Designing a minibinder against biotin carboxyl carrier protein

The target is the biotin carboxyl carrier protein of bacterial acetyl-CoA carboxylase: MREGTVTEMDVAFGSVSIHLSGGSSVQRAQAASETTTSTTAHDIEVAAGEAEHVVTSPMIGTFYASPSPGELAFVEVGDQVEAGQVIGIIEAMKIMNEITADRGGVVTAVLVDSGQAVEYGSPLIRLRAAS

Our starting binder is: GPPPGAEYYRQYRERYEELEEAFLAYRENGNRAALEFLLNYFADDEDYEDAARVVRNLERFARDNGLPEEEFRRLERLSRFVEDLRELLREARQ

Folding the sequences together gives this model.
């Protein structure tokens, strides 16, 4: 069985047929254009409110940071991610949905723990524009 | 573009429809495969609580996005369905 956002099962119940399907992707259409010039404090990485973005949950569920227990996390602080790259899984009602970054950047924080309940709008990761 | 969460709204709605079909197959026809499916799907109390939470989230989404009155009536039925399902399965486990 392939892990991911798609699960399909046909079960027959007398004269009733049931199809279980899951899976989805978060549509991202972020076209925010921000100035990336600006002098920043030397040595100090400060969230200066410029070029930072928080990827939020599109749904309620339980967040998982890796494809299965014991495997490497989809992303870690310091990783470069691209728009559409999977950053985690959110599960509810036995549906596993791969959650993707809505823009590219460098992960500056992971704002949610694996196994943590999340809601629509819950912060998941913070990105800084990489260029 | 579509409001955030629209695809997940539809996906969960479809899942509840599948659960309702299984519920009726067991309740009305004694379909044991449907019962086994439901018992495996709702293994502990947390599974019912998740289902109830998801319905409330769907109601919030419908409200925030101005969905038709027909959808709200359907969501009200889903809330009652989750409670009916819990009761039915509790009796089946005896």
């Amino acid at each position: 069985m392939r892990e991911g956002t798609v699960t399909e099962m046909d079960v027959a119940f007398g004269s009733v047929s049931i199809h279980l399907s899951g899976g989805s992707s978060v549509q991202r259409a972020q076209a925010a254009s921000e100035t990336t010039t600006s002098t920043t404090a030397h040595d100090i990485e400060v969230a200066a409110g410029e070029a930072e973005h928080v990827v939020t949950s599109p749904m309620i569920g339980t967040f998982y940071a890796s494809p299965s227990p014991g495997e490497l996390a989809f992303v870690e602080v310091g990783d470069q991610v691209e728009a559409g790259q999977v950053i985690g899984i959110i599960e509810a009602m036995k549906i596993m949905n791969e959650i993707t970054a809505d823009r590219g950047g460098v992960v500056t924080a992971v704002l949610v723990d694996s196994g943590q309940a999340v809601e629509y709008g819950s912060p998941l990761i913070r990105l800084r524009a990489a260029s | 573009g579509p409001p955030p969460g629209a695809e997940y709204y539809r996906q969960y709605r479809e899942r509840y429809e599948e659960l309702e079909e299984a519920f009726l197959a067991y309740r009305e026809n004694g379909n044991r495969a449907a019962l086994e499916f439901l018992l495996n799907y709702f293994a502990d109390d947390e599974d019912y609580e998740d289902a109830a939470r998801v319905v409330r989230n769907l109601e919030r989404f419908a409200r925030d996005n101005g969905l038709p009155e027909e959808e709200f009536r359907r969501l009200e039925r889903l809330s009652r369905f989750v409670e009916d399902l819990r009761e039915l399965l509790r009796e089946a486990r005896q």

All the structures and binding outcomes we discuss come from computation, not measurement.

1. We begin with binder swaps A33E in helix 2 and N57F in helix 3; neither old residue has known contacts, because the starting design has no reliable pose. For this variant, predicted binding strength grows sharply, and it becomes the working design. F57 rests against target M59, I60 and Y120, while E33 makes no lasting contact. The ring probably anchors the binder on that hydrophobic patch, though the swaps are not tested separately.

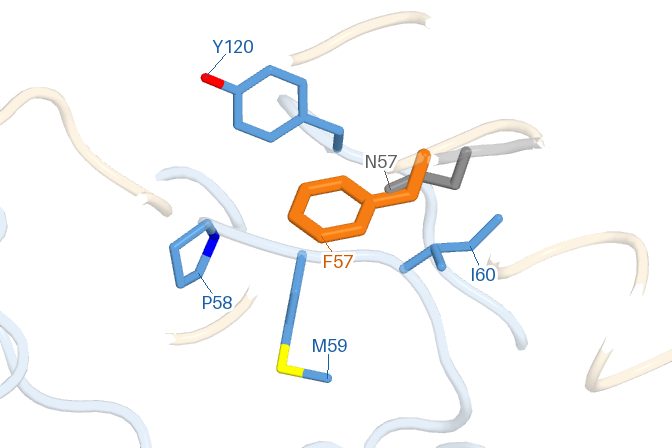
N57F beside target P58, M59, I60 and Y120, with the old side chain gray, the new one orange and target residues blue. Here and below, any dashes link polar atoms that lie close in one sampled model; the text goes by what most predictions agree on, which may be fewer bonds.

2. Next come E7S, at a helix 1 position with no steady contact, and A51I in helix 3, where alanine lies against target M93. Relative to the working design, the pair seems to strongly disfavor complex formation in the model. No convincing pose remains, perhaps because isoleucine crowds the methionine.

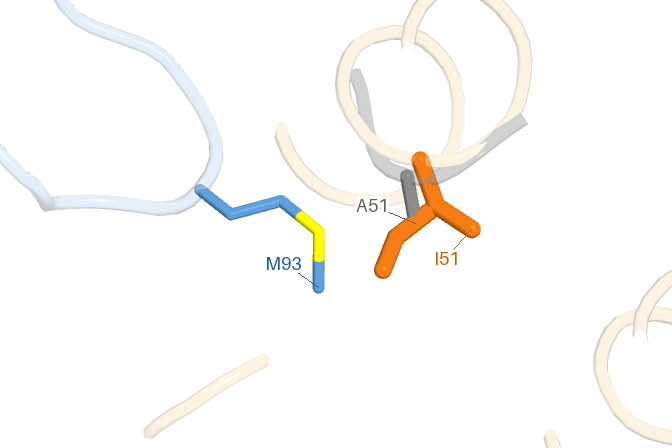
A51I near target M93, overlaid on the earlier pose.

3. Now take Y12L and A22G, both in helix 1. Y12 touches target M59, A92, M93 and I95, and hydrogen-bonds to N97 and the A92 backbone; A22 has no steady partner. What this variant does to predicted binding is reduce it greatly, leaving no trustworthy pose. Leucine cannot make tyrosine's hydrogen bonds, and glycine may also loosen the helix.

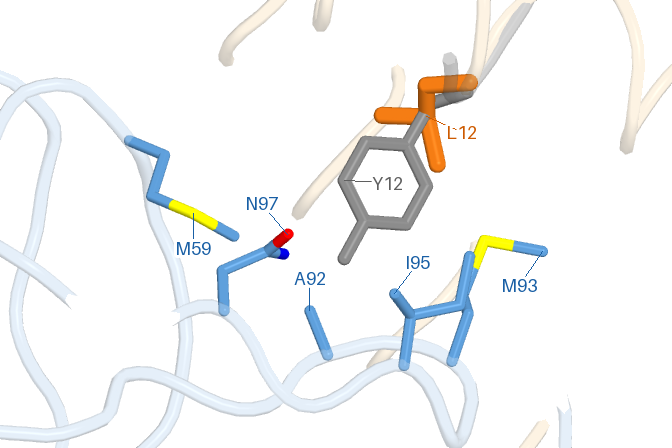
Y12L among target M59, A92, M93, I95 and N97, overlaid on the earlier pose.

4. Here Y12L is paired with D50Y in helix 3. D50 touches target A92 and hydrogen-bonds to the M93 backbone, but sits near the like-charged E91. The variant is expected to fall far short of the working design in binding, and its placement is uncertain. Any relief of charge repulsion is apparently outweighed, whether by losing Y12 or by adding a bulky ring at 50.

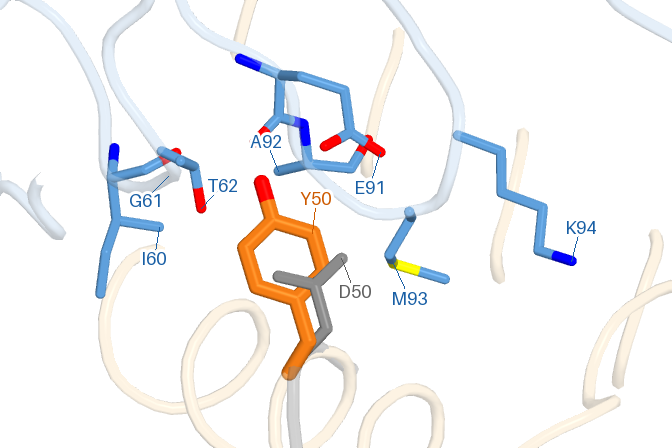
D50Y near target E91, A92 and M93, overlaid on the earlier pose.

5. We turn to E33D, which has no lasting target partner, and V54L in helix 3, where valine meets target M93. Predicted binding strength shrinks drastically, and no dependable pose emerges. Even one extra carbon may be too much beside M93, although aspartate could also destabilize helix 2.

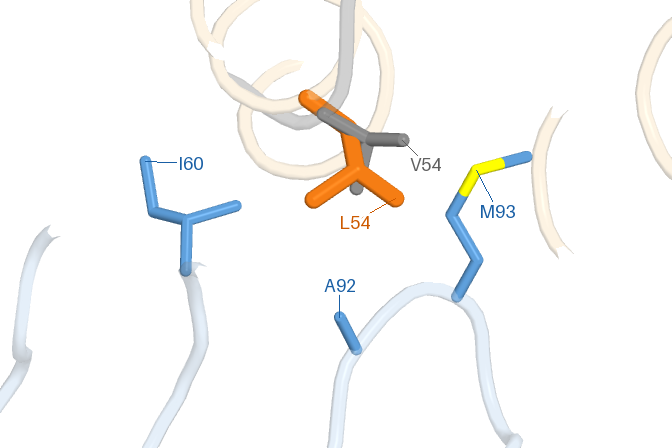
V54L near target I60, A92 and M93, overlaid on the earlier pose.

6. Consider F61G and D64E in helix 3. F61 leans on target Y120, which D64 only grazes. These swaps seem to disfavor the modelled complex. Neither new residue holds a contact, and the binder shifts: its R60 loses both packing and a hydrogen bond with Y120, while its P4 trades a backbone hydrogen bond there for packing. The missing ring probably helped seat that tyrosine.

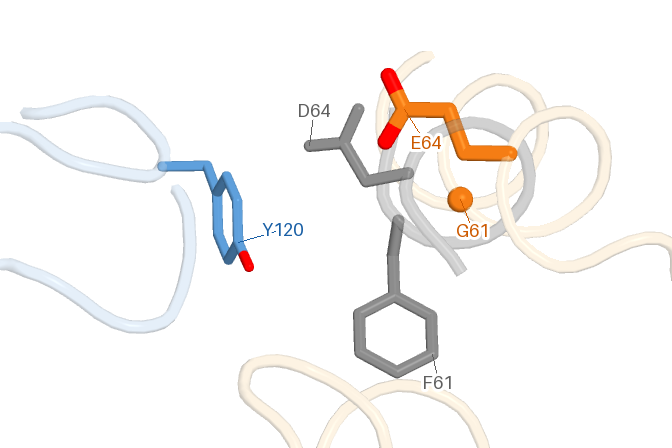
F61G and D64E beside target Y120.

7. In helix 1 we have Y8F and L19F. Y8 lies against target P58, M59 and N97, and L19 just brushes M93. What this variant does to predicted binding is improve it, so both swaps join the working design. F8 keeps those partners and adds target I99, while F19 and, as the pose shifts, binder F42 press on M93. Some contacts go, including binder Y41's hydrogen bond to the M93 backbone, but fuller hydrophobic packing plausibly compensates.

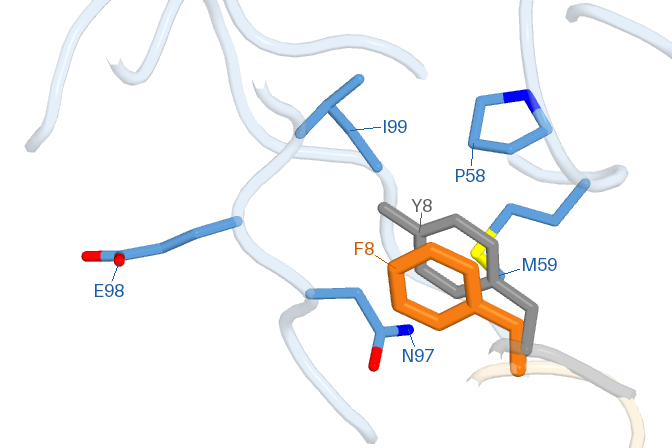
Y8F near target P58, M59, N97 and I99, with the old binder overlaid on the new pose.

8. Next are F57I and L67F. Binder F57 spans target M59, I60 and Y120, while L67, in a loop, has no steady partner. This variant is expected to bind far less well than the working design, and it lacks a reliable pose. Hydrophobicity alone may not suffice at 57, since isoleucine has neither the reach nor the flat face of a ring.

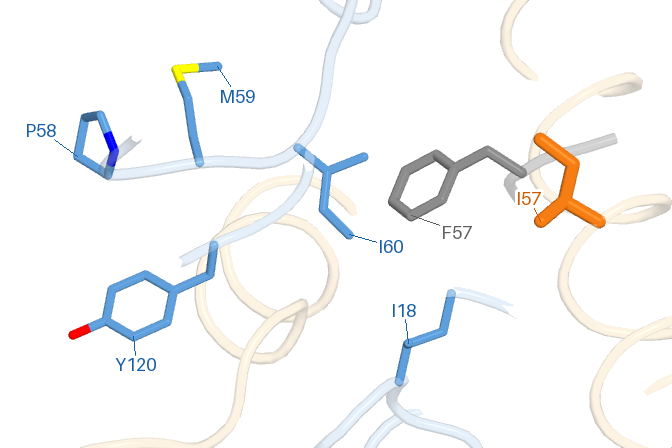
F57I beside target P58, M59, I60 and Y120.

9. R60L and F61I replace two helix 3 residues that both rest on target Y120. The predicted strength of binding drops steeply, with no convincing pose left. Arginine and phenylalanine both offer planar surfaces to a tyrosine, which shorter, branched side chains probably cannot match.

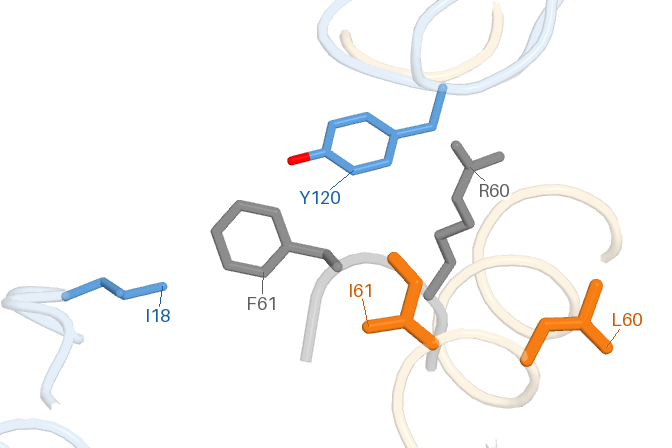
F61I and R60L near target Y120, overlaid on the earlier pose.

10. Now come Y41Q in helix 2, where tyrosine lies against target K94, and P68Y, at a loop position without a lasting contact. The pair seems to weigh heavily against complex formation in the model, and the pose becomes uncertain. Losing the ring beside the lysine could explain this, but so could losing a proline that shapes the loop.

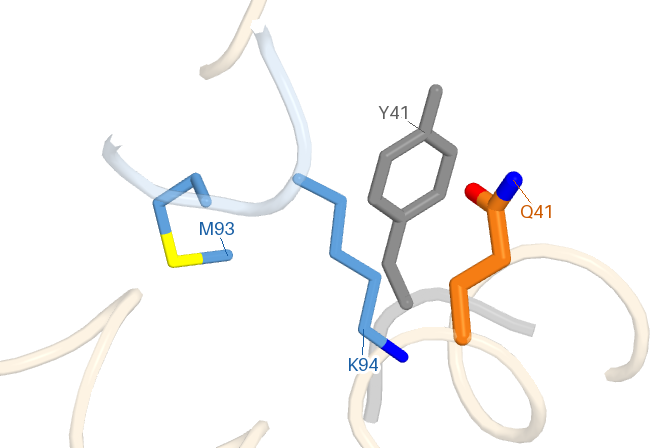
Y41Q near target M93 and K94, overlaid on the earlier pose.

11. Back in helix 1, take E14D and R15L. E14 has no steady partner, and R15 only skims target I95. The predicted effect on binding is to improve it, and we carry both swaps forward. D14 still has no stable contact, L15 lightly touches target M93 and I95, and binder N40 loses a backbone hydrogen bond to target K94. These contacts do not really explain the gain.

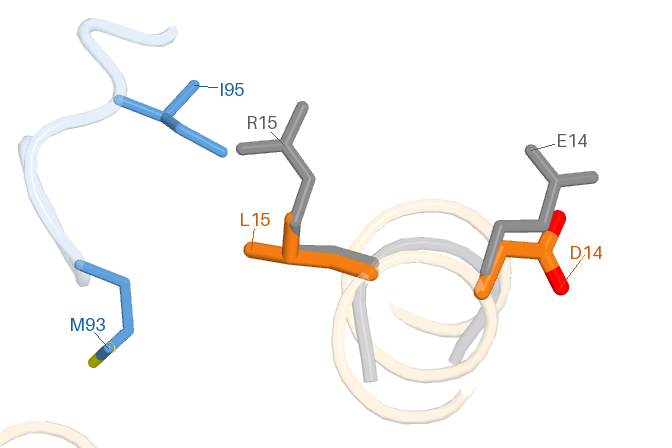
R15L and E14D near target M93 and I95, with the old binder overlaid on the new pose.

12. F8I and F61A replace two binder rings, the first against target P58, M59, N97 and I99, the second against Y120. The variant is expected to fall well below the working design in binding. I8 reaches only P58 and M59. A61 still meets Y120, but the pose shifts, and binder P4 and R60 lose their hydrogen bonds to that residue. The smaller side chains probably leave both sites underfilled.

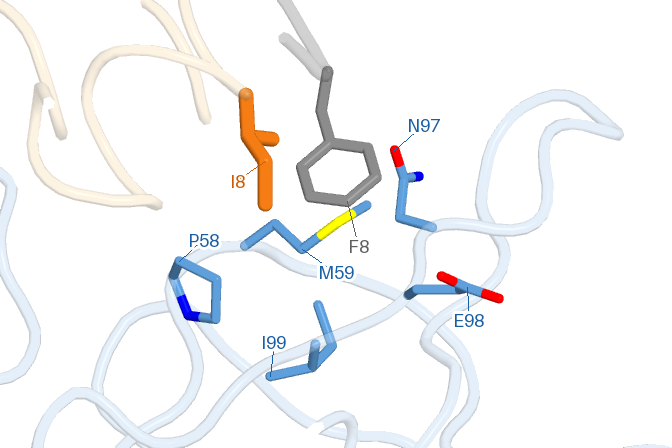
F8I beside target P58, M59, N97 and I99.

13. Consider Y12W and F19Y in helix 1. Y12 packs around target M59, A92, M93 and I95 and hydrogen-bonds to A92 and N97; F19 touches M93. Computed binding strength shrinks sharply, and no trustworthy pose survives. Tryptophan may be too bulky and lacks tyrosine's hydroxyl, while a new hydroxyl at 19 may suit its greasy surroundings poorly.

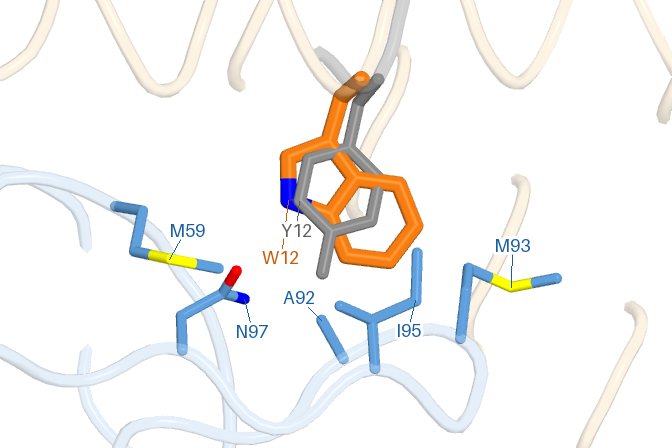
Y12W among target M59, A92, M93, I95 and N97, overlaid on the earlier pose.

14. In helix 3, F57V replaces the ring on target M59, I60 and Y120, and N65Y replaces an asparagine hydrogen-bonded to Y120. Together they seem to strongly disfavor the modelled complex, which has no settled pose. Valine is likely too short to span the patch, and losing the asparagine may add to the cost.

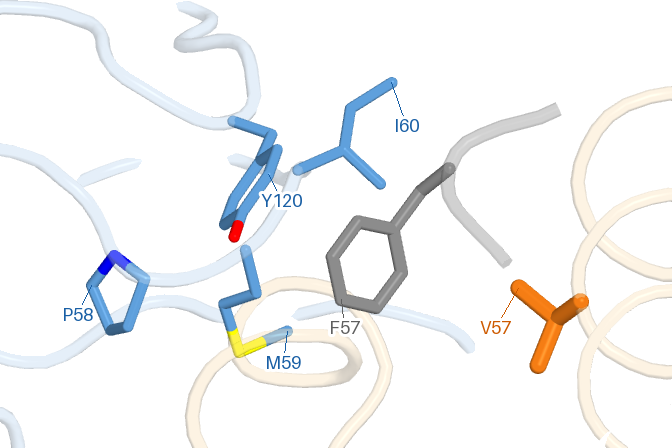
F57V near target P58, M59, I60 and Y120, overlaid on the earlier pose.

15. We now pair Y16E in helix 1, where tyrosine touches target M93, with F57A at the M59, I60 and Y120 patch. What this does to predicted binding is cut it severely, leaving no dependable pose. Alanine probably leaves the patch uncovered, while glutamate brings a charge next to a hydrophobic methionine.

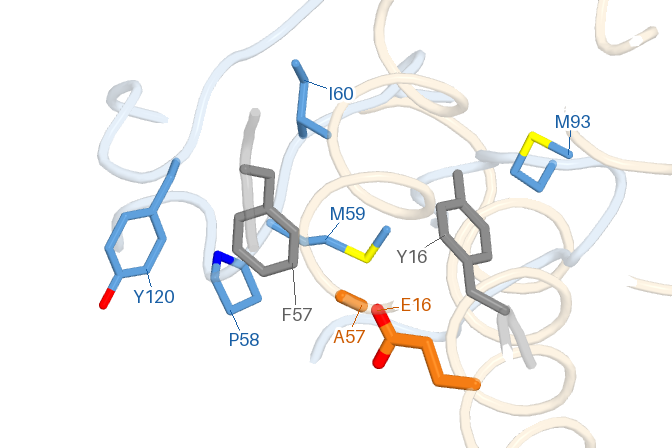
F57A and Y16E near target M59, I60, M93 and Y120, overlaid on the earlier pose.

16. Take F8L and A43V. Binder F8 touches target P58, M59, N97 and I99, while A43, in a loop, has no lasting partner. This variant is expected to trail the working design badly in binding, and it has no reliable pose. As with isoleucine, an aliphatic side chain at 8 may cover too little surface, though A43V could contribute.

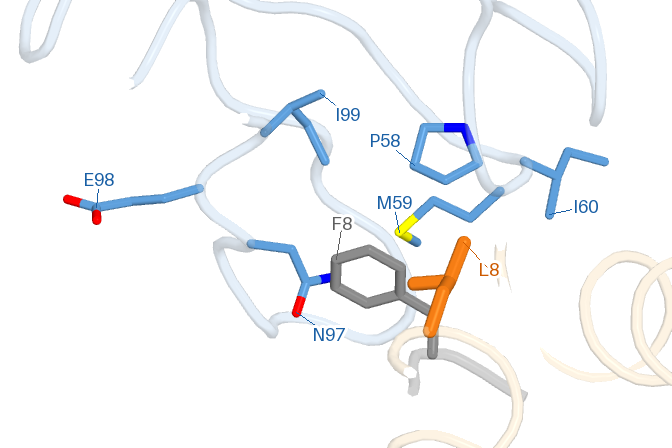
F8L near target P58, M59, N97 and I99, overlaid on the earlier pose.

The best design overall is variant 11, which carries Y8F, E14D, R15L, L19F, A33E and N57F. It has a confidently modelled interface and far better predicted binding than the start: GPPPGAEFYRQYRDLYEEFEEAFLAYRENGNREALEFLLNYFADDEDYEDAARVVRFLERFARDNGLPEEEFRRLERLSRFVEDLRELLREARQ

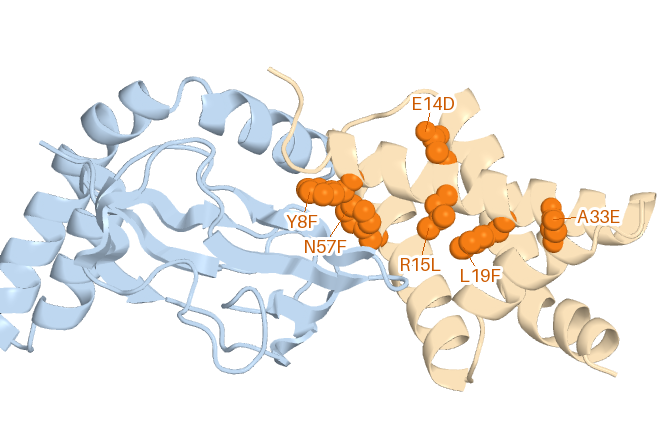
The final complex, with the target pale blue, the binder pale orange and side chains that differ from the start as orange spheres.

So what does this target want? Because swaps always come in pairs, each positional preference is an inference. The predictions favor surrounding target M93 with binder rings at 12, 16, 19, 41 and 42, plus compact A51 and V54. They favor phenylalanine at binder 57, across target M59, I60 and Y120, and at binder 8, across target P58, M59, N97 and I99. Binder 12 appears to need tyrosine, which combines packing with hydrogen bonds to target A92 and N97.

Around target Y120, the predictions favor keeping binder R60, F61 and N65. The modelled polar contacts also include binder Q11 with target N97, a salt bridge from binder D47 to target K94, and binder D50 with the target's M93 backbone, despite nearby E91. They argue against non-aromatic replacements at binder 8, 12, 57 and 61, extra bulk at 51 and 54, and a charge at 16.